Target, 50S ribosomal protein L7/L12 from Bacteria candidate phyla (possibly a single domain): MPNKKISKTKLLTLKSELERLESTILRIKQTINEIITPEMQAEETGEQIIEGIFDGEFMVKDEKKYPIPPNYASKSKLVQGDKMKLKILADGSFIYKQIEPVERKNLVGVLEEDEKGYKVRVKDRSYRVLLASITYYNAQAGDNISIIVPENEDSKWAAVEGLV

Starting design, an 89-residue minibinder: SLTKRLLRQAIREALEGDPKELIYRLQGDPEADDDVRTYLAQAYYYFNIIAGDSGSVDPESEGDKLRFTFDSEADQQLFLDILQVLVDR

Structure prediction before any mutation:
């Protein structure tokens, strides 16, 4: 069998050489870390902050649409137009935060369902709402729903505040 | 974990289905659904860095579905490769 060409002594020597190489690599990493400043390390790791605008479903920045966790968006009552921040940590973790809410107002309307999902009708206007919000409140078409919309701008989307 | 199982299933379904799509359907578990969407956002972020102007992916939401549409099979494969790396970490 092929592995019978290698003696125990040769295998132990190879193992020792591997351990020495690993130790050398560790020392090089430590030396680099002693020289690299925190500022240089941040640039190398690619830590990033992306600031964008919540469009009702996504955080939009420069034509890119970043998916927002739907239950986070629902619970945080994110409203279309809110400024948001996505922080990307050195280990790749994503942290979302609302950083500048729009001025907002409350409306009451009737929940409706169509082929695109759910909307809330307020007089002659309709507002799309997140499915996660409807599921959380266990709402049904026909229910009266309190929603939150931008105070000074038209919107396609509304946040759900709750059942009335 | 449930999150990683759901992501692996979405990858399998994309590989077996339309070569220009990836679809994730909400499962009704708030923590898992949010975790999956975060992984998909990470893959989207890294895709845009790696592909730059040479690739394209468009996310759309349709009720309980998040759909990624790719311009090419190569773009889908890149996105799925990134996602697989993230899942396997």
């Amino acid at each position: 069998m092929p592995n019978k060409k290698i003696s125990k002594t040769k295998l132990l020597t190879l193992k020792s050489e591997l351990e020495r190489l690993e130790s050398t690599i560790l020392r090089i990493k430590q030396t680099i870390n002693e020289i690299i400043t925190p500022e240089m390390q941040a640039e190398e790791t690619g830590e990033q902050i992306i600031e964008g605008i919540f469009d009702g479903e996504f955080m939009v920045k420069d034509e890119k649409k970043y998916p927002i966790p739907p239950n986070y968006a629902s619970k945080s009552k994110l409203v279309q137009g809110d400024k948001m921040k996505l922080k990307i940590l050195a280990d790749g973790s994503f942290i979302y935060k609302q950083i500048e809410p729009v001025e907002r107002k409350n409306l009451v309307g009737v929940l409706e369902e169509d082929e695109k999902g759910y909307k809330v009708r307020v007089k002659d206007r309709s507002y799309r709402v997140l499915l996660a919000s409807i599921t959380y409140y266990n709402a049904q078409a026909g229910d009266n729903i309190s929603i939150i919309v931008p105070e000074n701008e038209d919107s396609k989307w509304a946040a759900v505040e709750g059942l009335v | 974990s449930l999150t990683k199982r759901l992501l692996r299933q979405a990858i399998r379904e994309a590989l077996e289905g339309d070569p220009k799509e990836l679809i994730y359907r909400l499962q009704g578990d708030p923590e898992a659904d949010d975790d999956v969407r975060t992984y998909l956002a990470q893959a989207y972020y890294y895709f845009n860095i790696i592909a730059g102007d040479s690739g394209s992916v468009d996310p759309e939401s349709e009720g309980d579905k998040l759909r990624f549409t790719f311009d090419s099979e190569a773009d889908q494969q890149l996105f799925l490769d990134i996602l697989q790396v993230l899942v396997d970490r």

The site centered on the target's Lys64–Tyr72 stretch and neighboring Phe58 and Phe94. The binder's second helix lay along it, while its second and third strands met target Glu57, Phe58, Lys65 and Pro67. All structures and statements about binding here came from computation, not experiment. Each trial was compared with the baseline, the best design up to that point.

Trial 1, Q42I, replaced a second-helix glutamine that rested on target Phe94 and hydrogen-bonded to the backbone of Gly92. Predicted affinity fell. Isoleucine still met Phe94 but could not form the hydrogen bond, a likely cost, and binder Arg89 lost its bond to target Asp91.

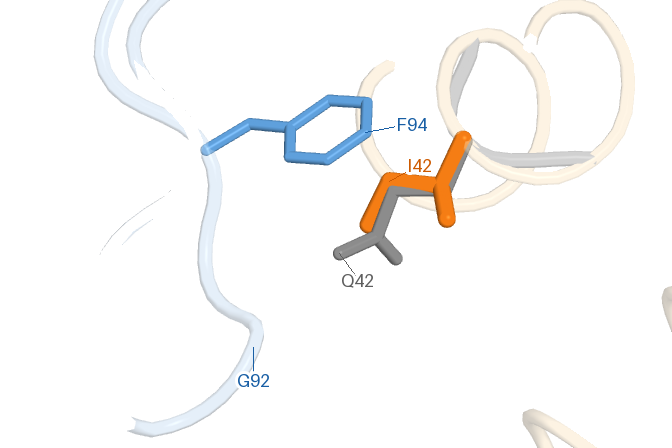
Q42I overlaid near target Gly92 and Phe94, with the old side chain gray, the new one orange and target residues blue. These views use one predicted model apiece and draw its polar contacts as dashes; the text counts only contacts that most of the models share.

Trial 2, Q42S+Y44H, changed the same glutamine along with binder Tyr44, which lay against target Lys64, Lys65 and Tyr66 and hydrogen-bonded to the Lys65 backbone. Predicted affinity fell sharply, and no reliable binding mode emerged. Both shorter side chains may have fallen short of their partners, but their effects were not separated.

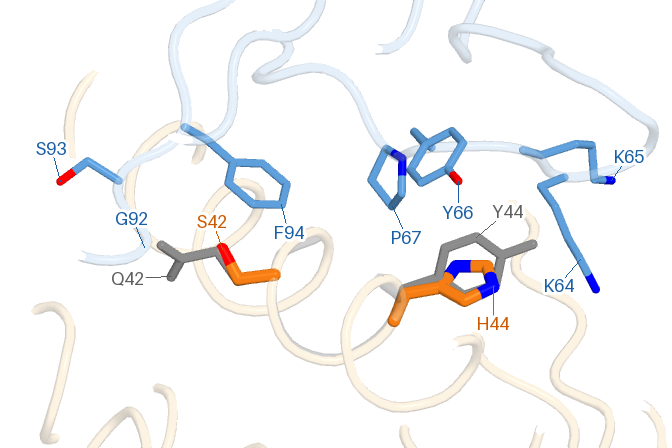
Q42S+Y44H laid onto the baseline pose near target Lys64–Pro67 and Gly92–Phe94.

Trial 3, D34F, altered a second-helix aspartate that touched target Pro69 and hydrogen-bonded to Asn71 and to the backbones of Asn71 and Tyr72. The mutation was expected to reduce affinity severely. The binder could not be placed with confidence, probably because a bulky nonpolar ring could not replace a carboxylate accepting bonds at the start of a target helix.

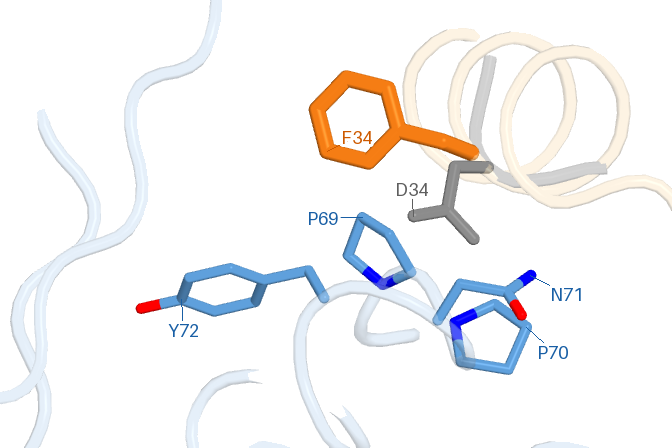
D34F laid onto the baseline pose near target Pro69–Tyr72.

Trial 4, D64Y, changed a binder loop residue that only grazed target Leu131. Predicted affinity dropped steeply, leaving the pose uncertain. So faint a contact did not explain this; the loop may have needed aspartate for its shape.

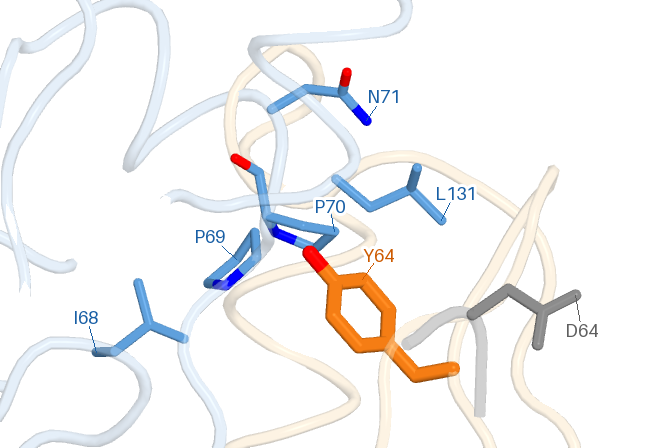
D64Y laid onto the baseline pose near target Ile68–Asn71 and Leu131.

Trial 5, T38I+Q42R, replaced a second-helix threonine that brushed target Pro69 and Phe94, together with the glutamine bonded to Gly92. Predicted affinity rose, and both mutations entered the baseline. Ile38 packed against target Pro69, Phe94 and Tyr96, while Arg42 preserved the glutamine's contacts. Binder Arg37 gained contacts with target Pro67 and Ile68, although Arg89 lost its hydrogen bond. Better filling of a hydrophobic patch was a plausible cause, but neither mutation was tested alone.

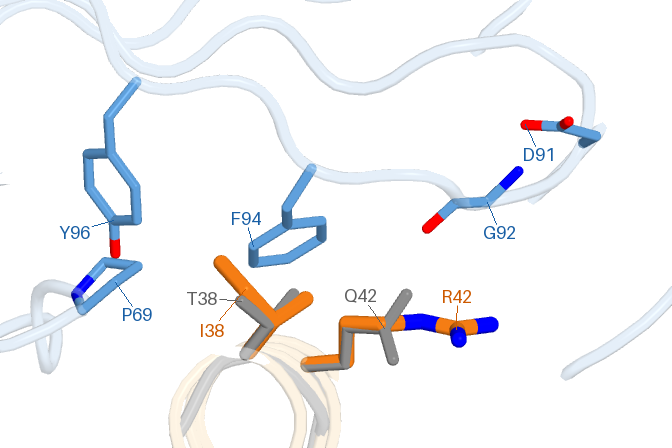
T38I+Q42R overlaid near target Pro69, Gly92, Phe94 and Tyr96.

In trial 6, F68S removed a third-strand aromatic ring that sat against target Pro67. A large fall in predicted affinity followed, with no dependable pose. Serine presumably left the proline poorly covered and may also have weakened the binder's core.

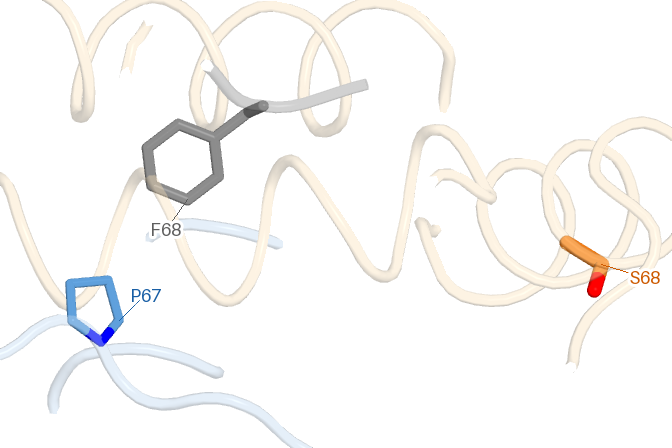
F68S laid onto the baseline pose beside target Pro67.

Trial 7, Y44D+Y45T, replaced adjacent helical tyrosines. Binder Tyr44 lay along target Lys64–Tyr66, and Tyr45 contacted target Ile50, Tyr66, Ile88 and Phe94 and hydrogen-bonded to Gln48. The pair was expected to reduce affinity. Asp44 met only target Pro67, and Thr45 only Tyr66 and Phe94. The binder shifted, loosening the hold of its Pro30 and Asp34 around target Asn71. The small side chains apparently could not span the surface the rings had covered.

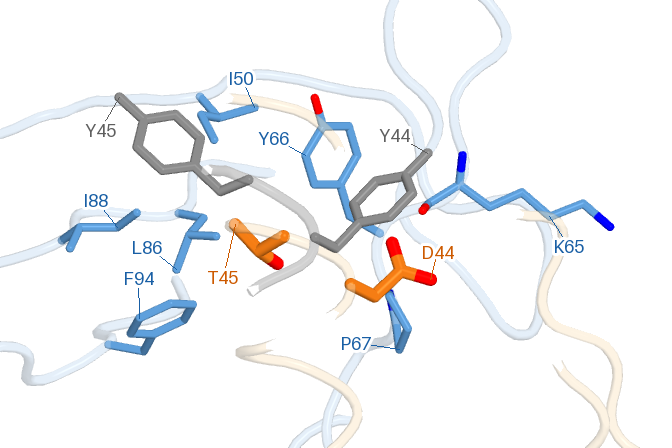
Y44D+Y45T near target Ile50, Lys65–Pro67, Ile88 and Phe94.

Trial 8, I49T, changed a second-helix residue with no persistent target contact. Predicted affinity was essentially unchanged, and the baseline was retained. Threonine likewise stayed clear of the target, and binder Arg37 lost its packing against target Pro67 and Ile68 at no evident cost.

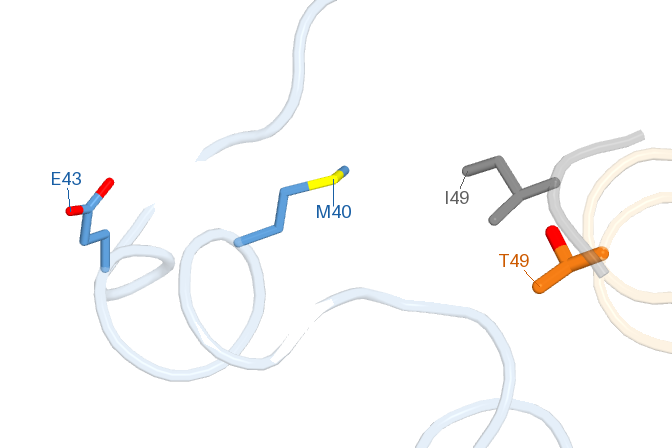
I49T near target Met40 and Glu43.

Trial 9, I38P, replaced the isoleucine seated against target Pro69, Phe94 and Tyr96. This was expected to reduce affinity greatly, and no credible complex was obtained. Proline lacks a backbone NH and probably distorted the main binding helix, besides giving up the hydrophobic packing.

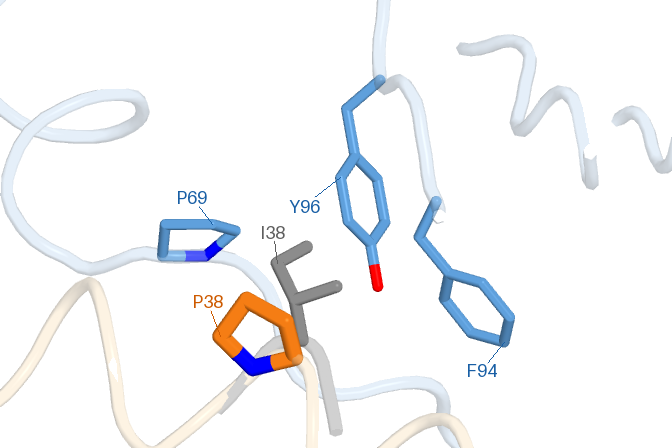
I38P near target Pro69, Phe94 and Tyr96.

Trial 10, G63S, added a side chain to a binder loop glycine in marginal contact with target Lys116 and Leu131. Predicted affinity fell markedly, and the binding mode became uncertain. The contacts offered little explanation, though the turn may have required backbone angles that favor glycine.

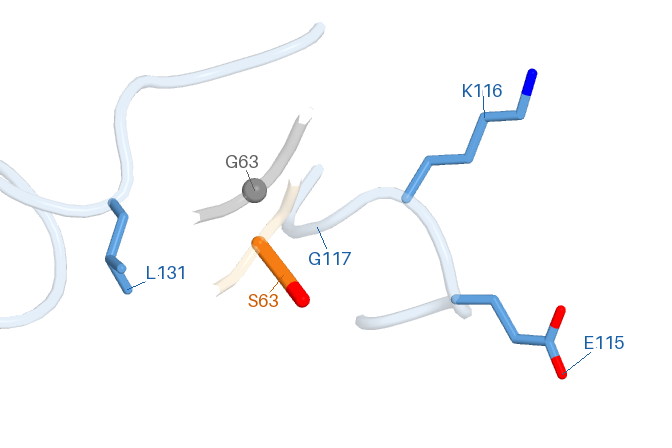
G63S near target Glu115–Gly117 and Leu131.

Trial 11, Y46G, removed a second-helix tyrosine that touched target Ile36. Predicted affinity declined. Glycine made no lasting contact, and binder Arg37 again lost packing. Since that loss had been tolerated in trial 8, the missing side chain or glycine's poor helix propensity was the likelier cause.

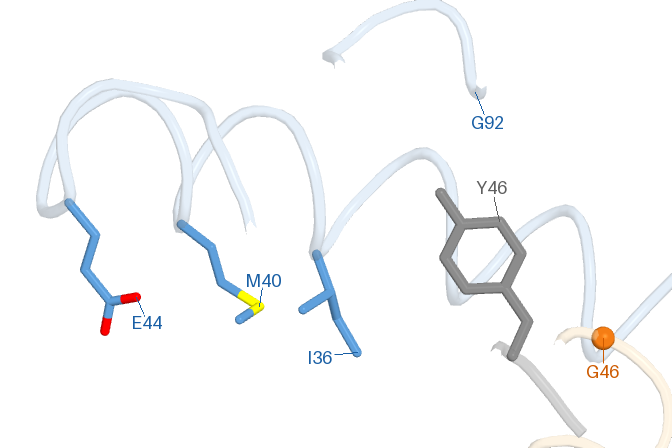
Y46G near target Ile36, Met40, Glu44 and Gly92.

Trial 12, L26Y, changed a binder loop leucine that scarcely reached target Pro70 and Leu131. The mutation was expected to enhance affinity and was carried forward. Tyrosine packed against target Pro70, Leu131 and Ala132 and hydrogen-bonded to Thr135. Its longer reach and polar tip apparently outweighed the packing lost by binder Arg37 and Tyr46.

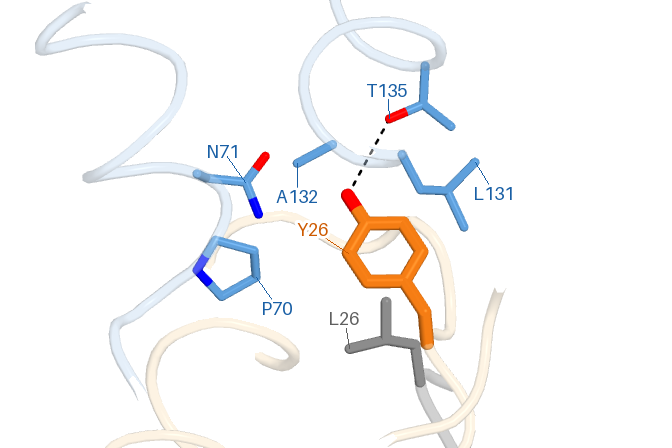
L26Y near target Pro70, Asn71, Leu131, Ala132 and Thr135.

Trial 13, R37Y, replaced a second-helix arginine that lay on target Pro69 and Pro70 and hydrogen-bonded to the Ile68 backbone. Predicted affinity rose, and Tyr37 joined the baseline. It kept both proline contacts but not the hydrogen bond, so the list of contacts alone did not explain the gain. A rigid aromatic face may have suited the proline rings better than a flexible charged chain.

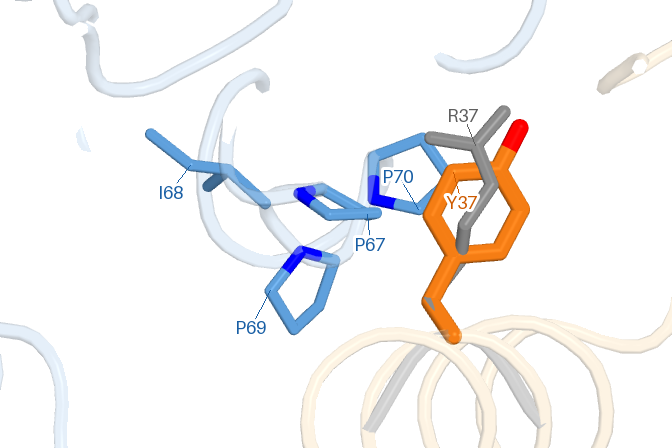
R37Y overlaid near target Pro67–Pro70.

Trial 14, N48H+D81E, changed a second-helix asparagine touching target Lys64 and a third-helix aspartate with no regular target contact. Predicted affinity held about level, and neither mutation was kept. His48 still met Lys64 and Glu81 reached target Lys29, while binder Ser61 lost contact with target Phe58. These peripheral changes seemed to matter little overall.

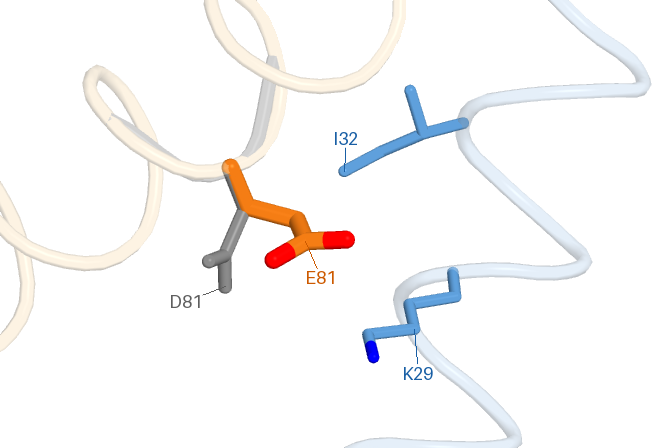
D81E overlaid near target Lys29 and Ile32.

Trial 15, Y37M+Y46V, replaced the binder tyrosine on target Pro69 and Pro70 and another that by then only skimmed Gly92. Together they were expected to reduce affinity. Met37 contacted target Pro67 through Pro70 and Val46 met Ile32, but the binder moved, and its Tyr26 lost contact with target Pro70, Asn71 and Ala132. The new contacts apparently did not compensate, and neither mutation could be singled out.

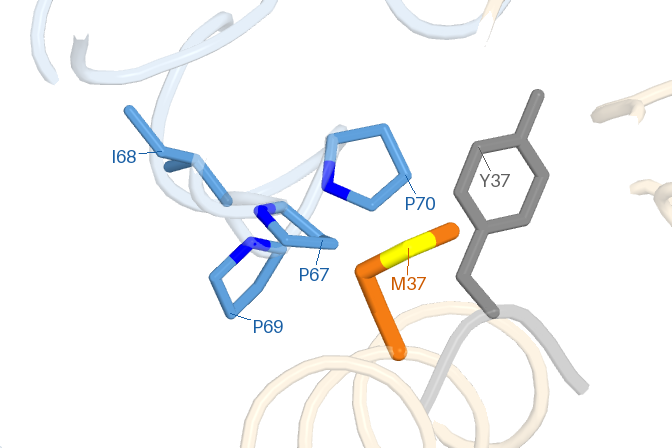
Y37M near target Pro67–Pro70.

Trial 16, L66V, shortened a third-strand leucine packed against target Phe58 and Pro67. Predicted affinity fell. Valine made only glancing contact with Phe58, binder Ile38 lost target Phe94 and Tyr96, and binder Tyr45 lost target Tyr66. Leucine's extra length probably helped seat the helix as well as the strand.

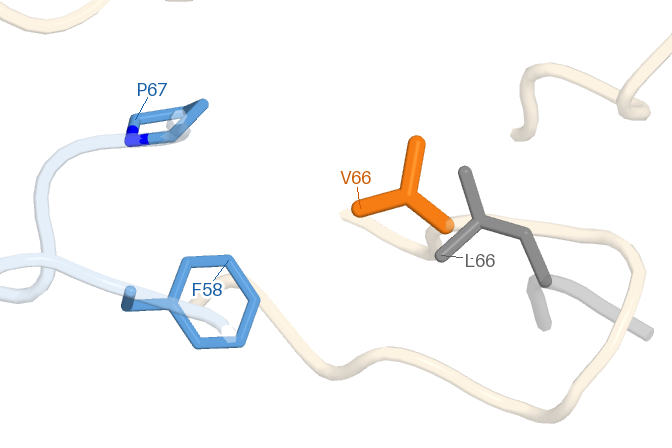
L66V near target Phe58 and Pro67.

Trial 17, E16S, changed a first-helix glutamate that did not consistently touch the target. Predicted affinity stayed about the same, and the baseline stood. Serine also made no sustained contact, consistent with a position outside the interface.

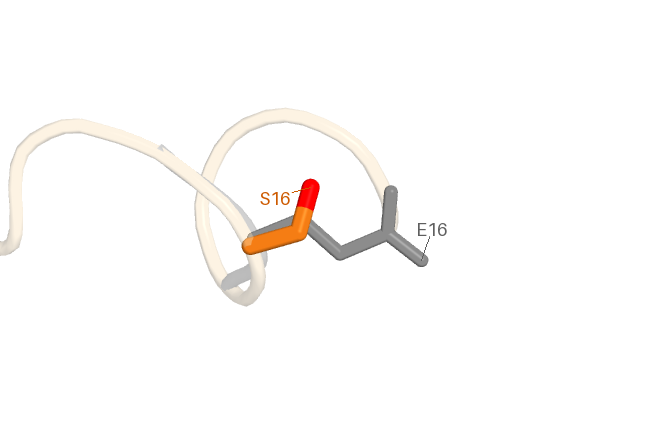
E16S overlaid, with no target residue close enough to be drawn.

The best design was the baseline established in trial 13. It carried L26Y+R37Y+T38I+Q42R, had a confidently modelled interface and was expected to bind far more strongly than the starting design.

Final design: SLTKRLLRQAIREALEGDPKELIYRYQGDPEADDDVYIYLARAYYYFNIIAGDSGSVDPESEGDKLRFTFDSEADQQLFLDILQVLVDR

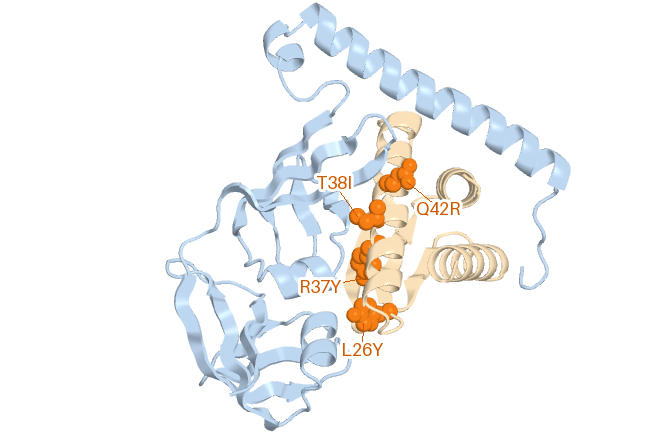
The final complex, with the target pale blue, the binder pale orange and side chains that differ from the start shown as orange spheres.

Overall, the predictions favored large nonpolar or aromatic side chains over the target's prolines and hydrophobic strand surface. On the binder, these were Tyr37 on target Pro69 and Pro70, Ile38 on Pro69, Phe94 and Tyr96, and Leu66 and Phe68 on Pro67, with the Tyr44–Tyr45 pair around target Tyr66. Binder Tyr26 extended the interface to target Leu131 and Ala132 and, in the final model, hydrogen-bonded to Asn71. The favored polar anchors were binder Asp34 at target Asn71 and Tyr72, and a long hydrogen-bond donor at binder position 42 reaching the target Gly92 backbone. The predictions disfavored shrinking the packing residues, replacing either anchor with a nonpolar residue, putting proline or glycine into the binding helix, and making the changes tried at binder Gly63 and Asp64, even though that loop made little contact.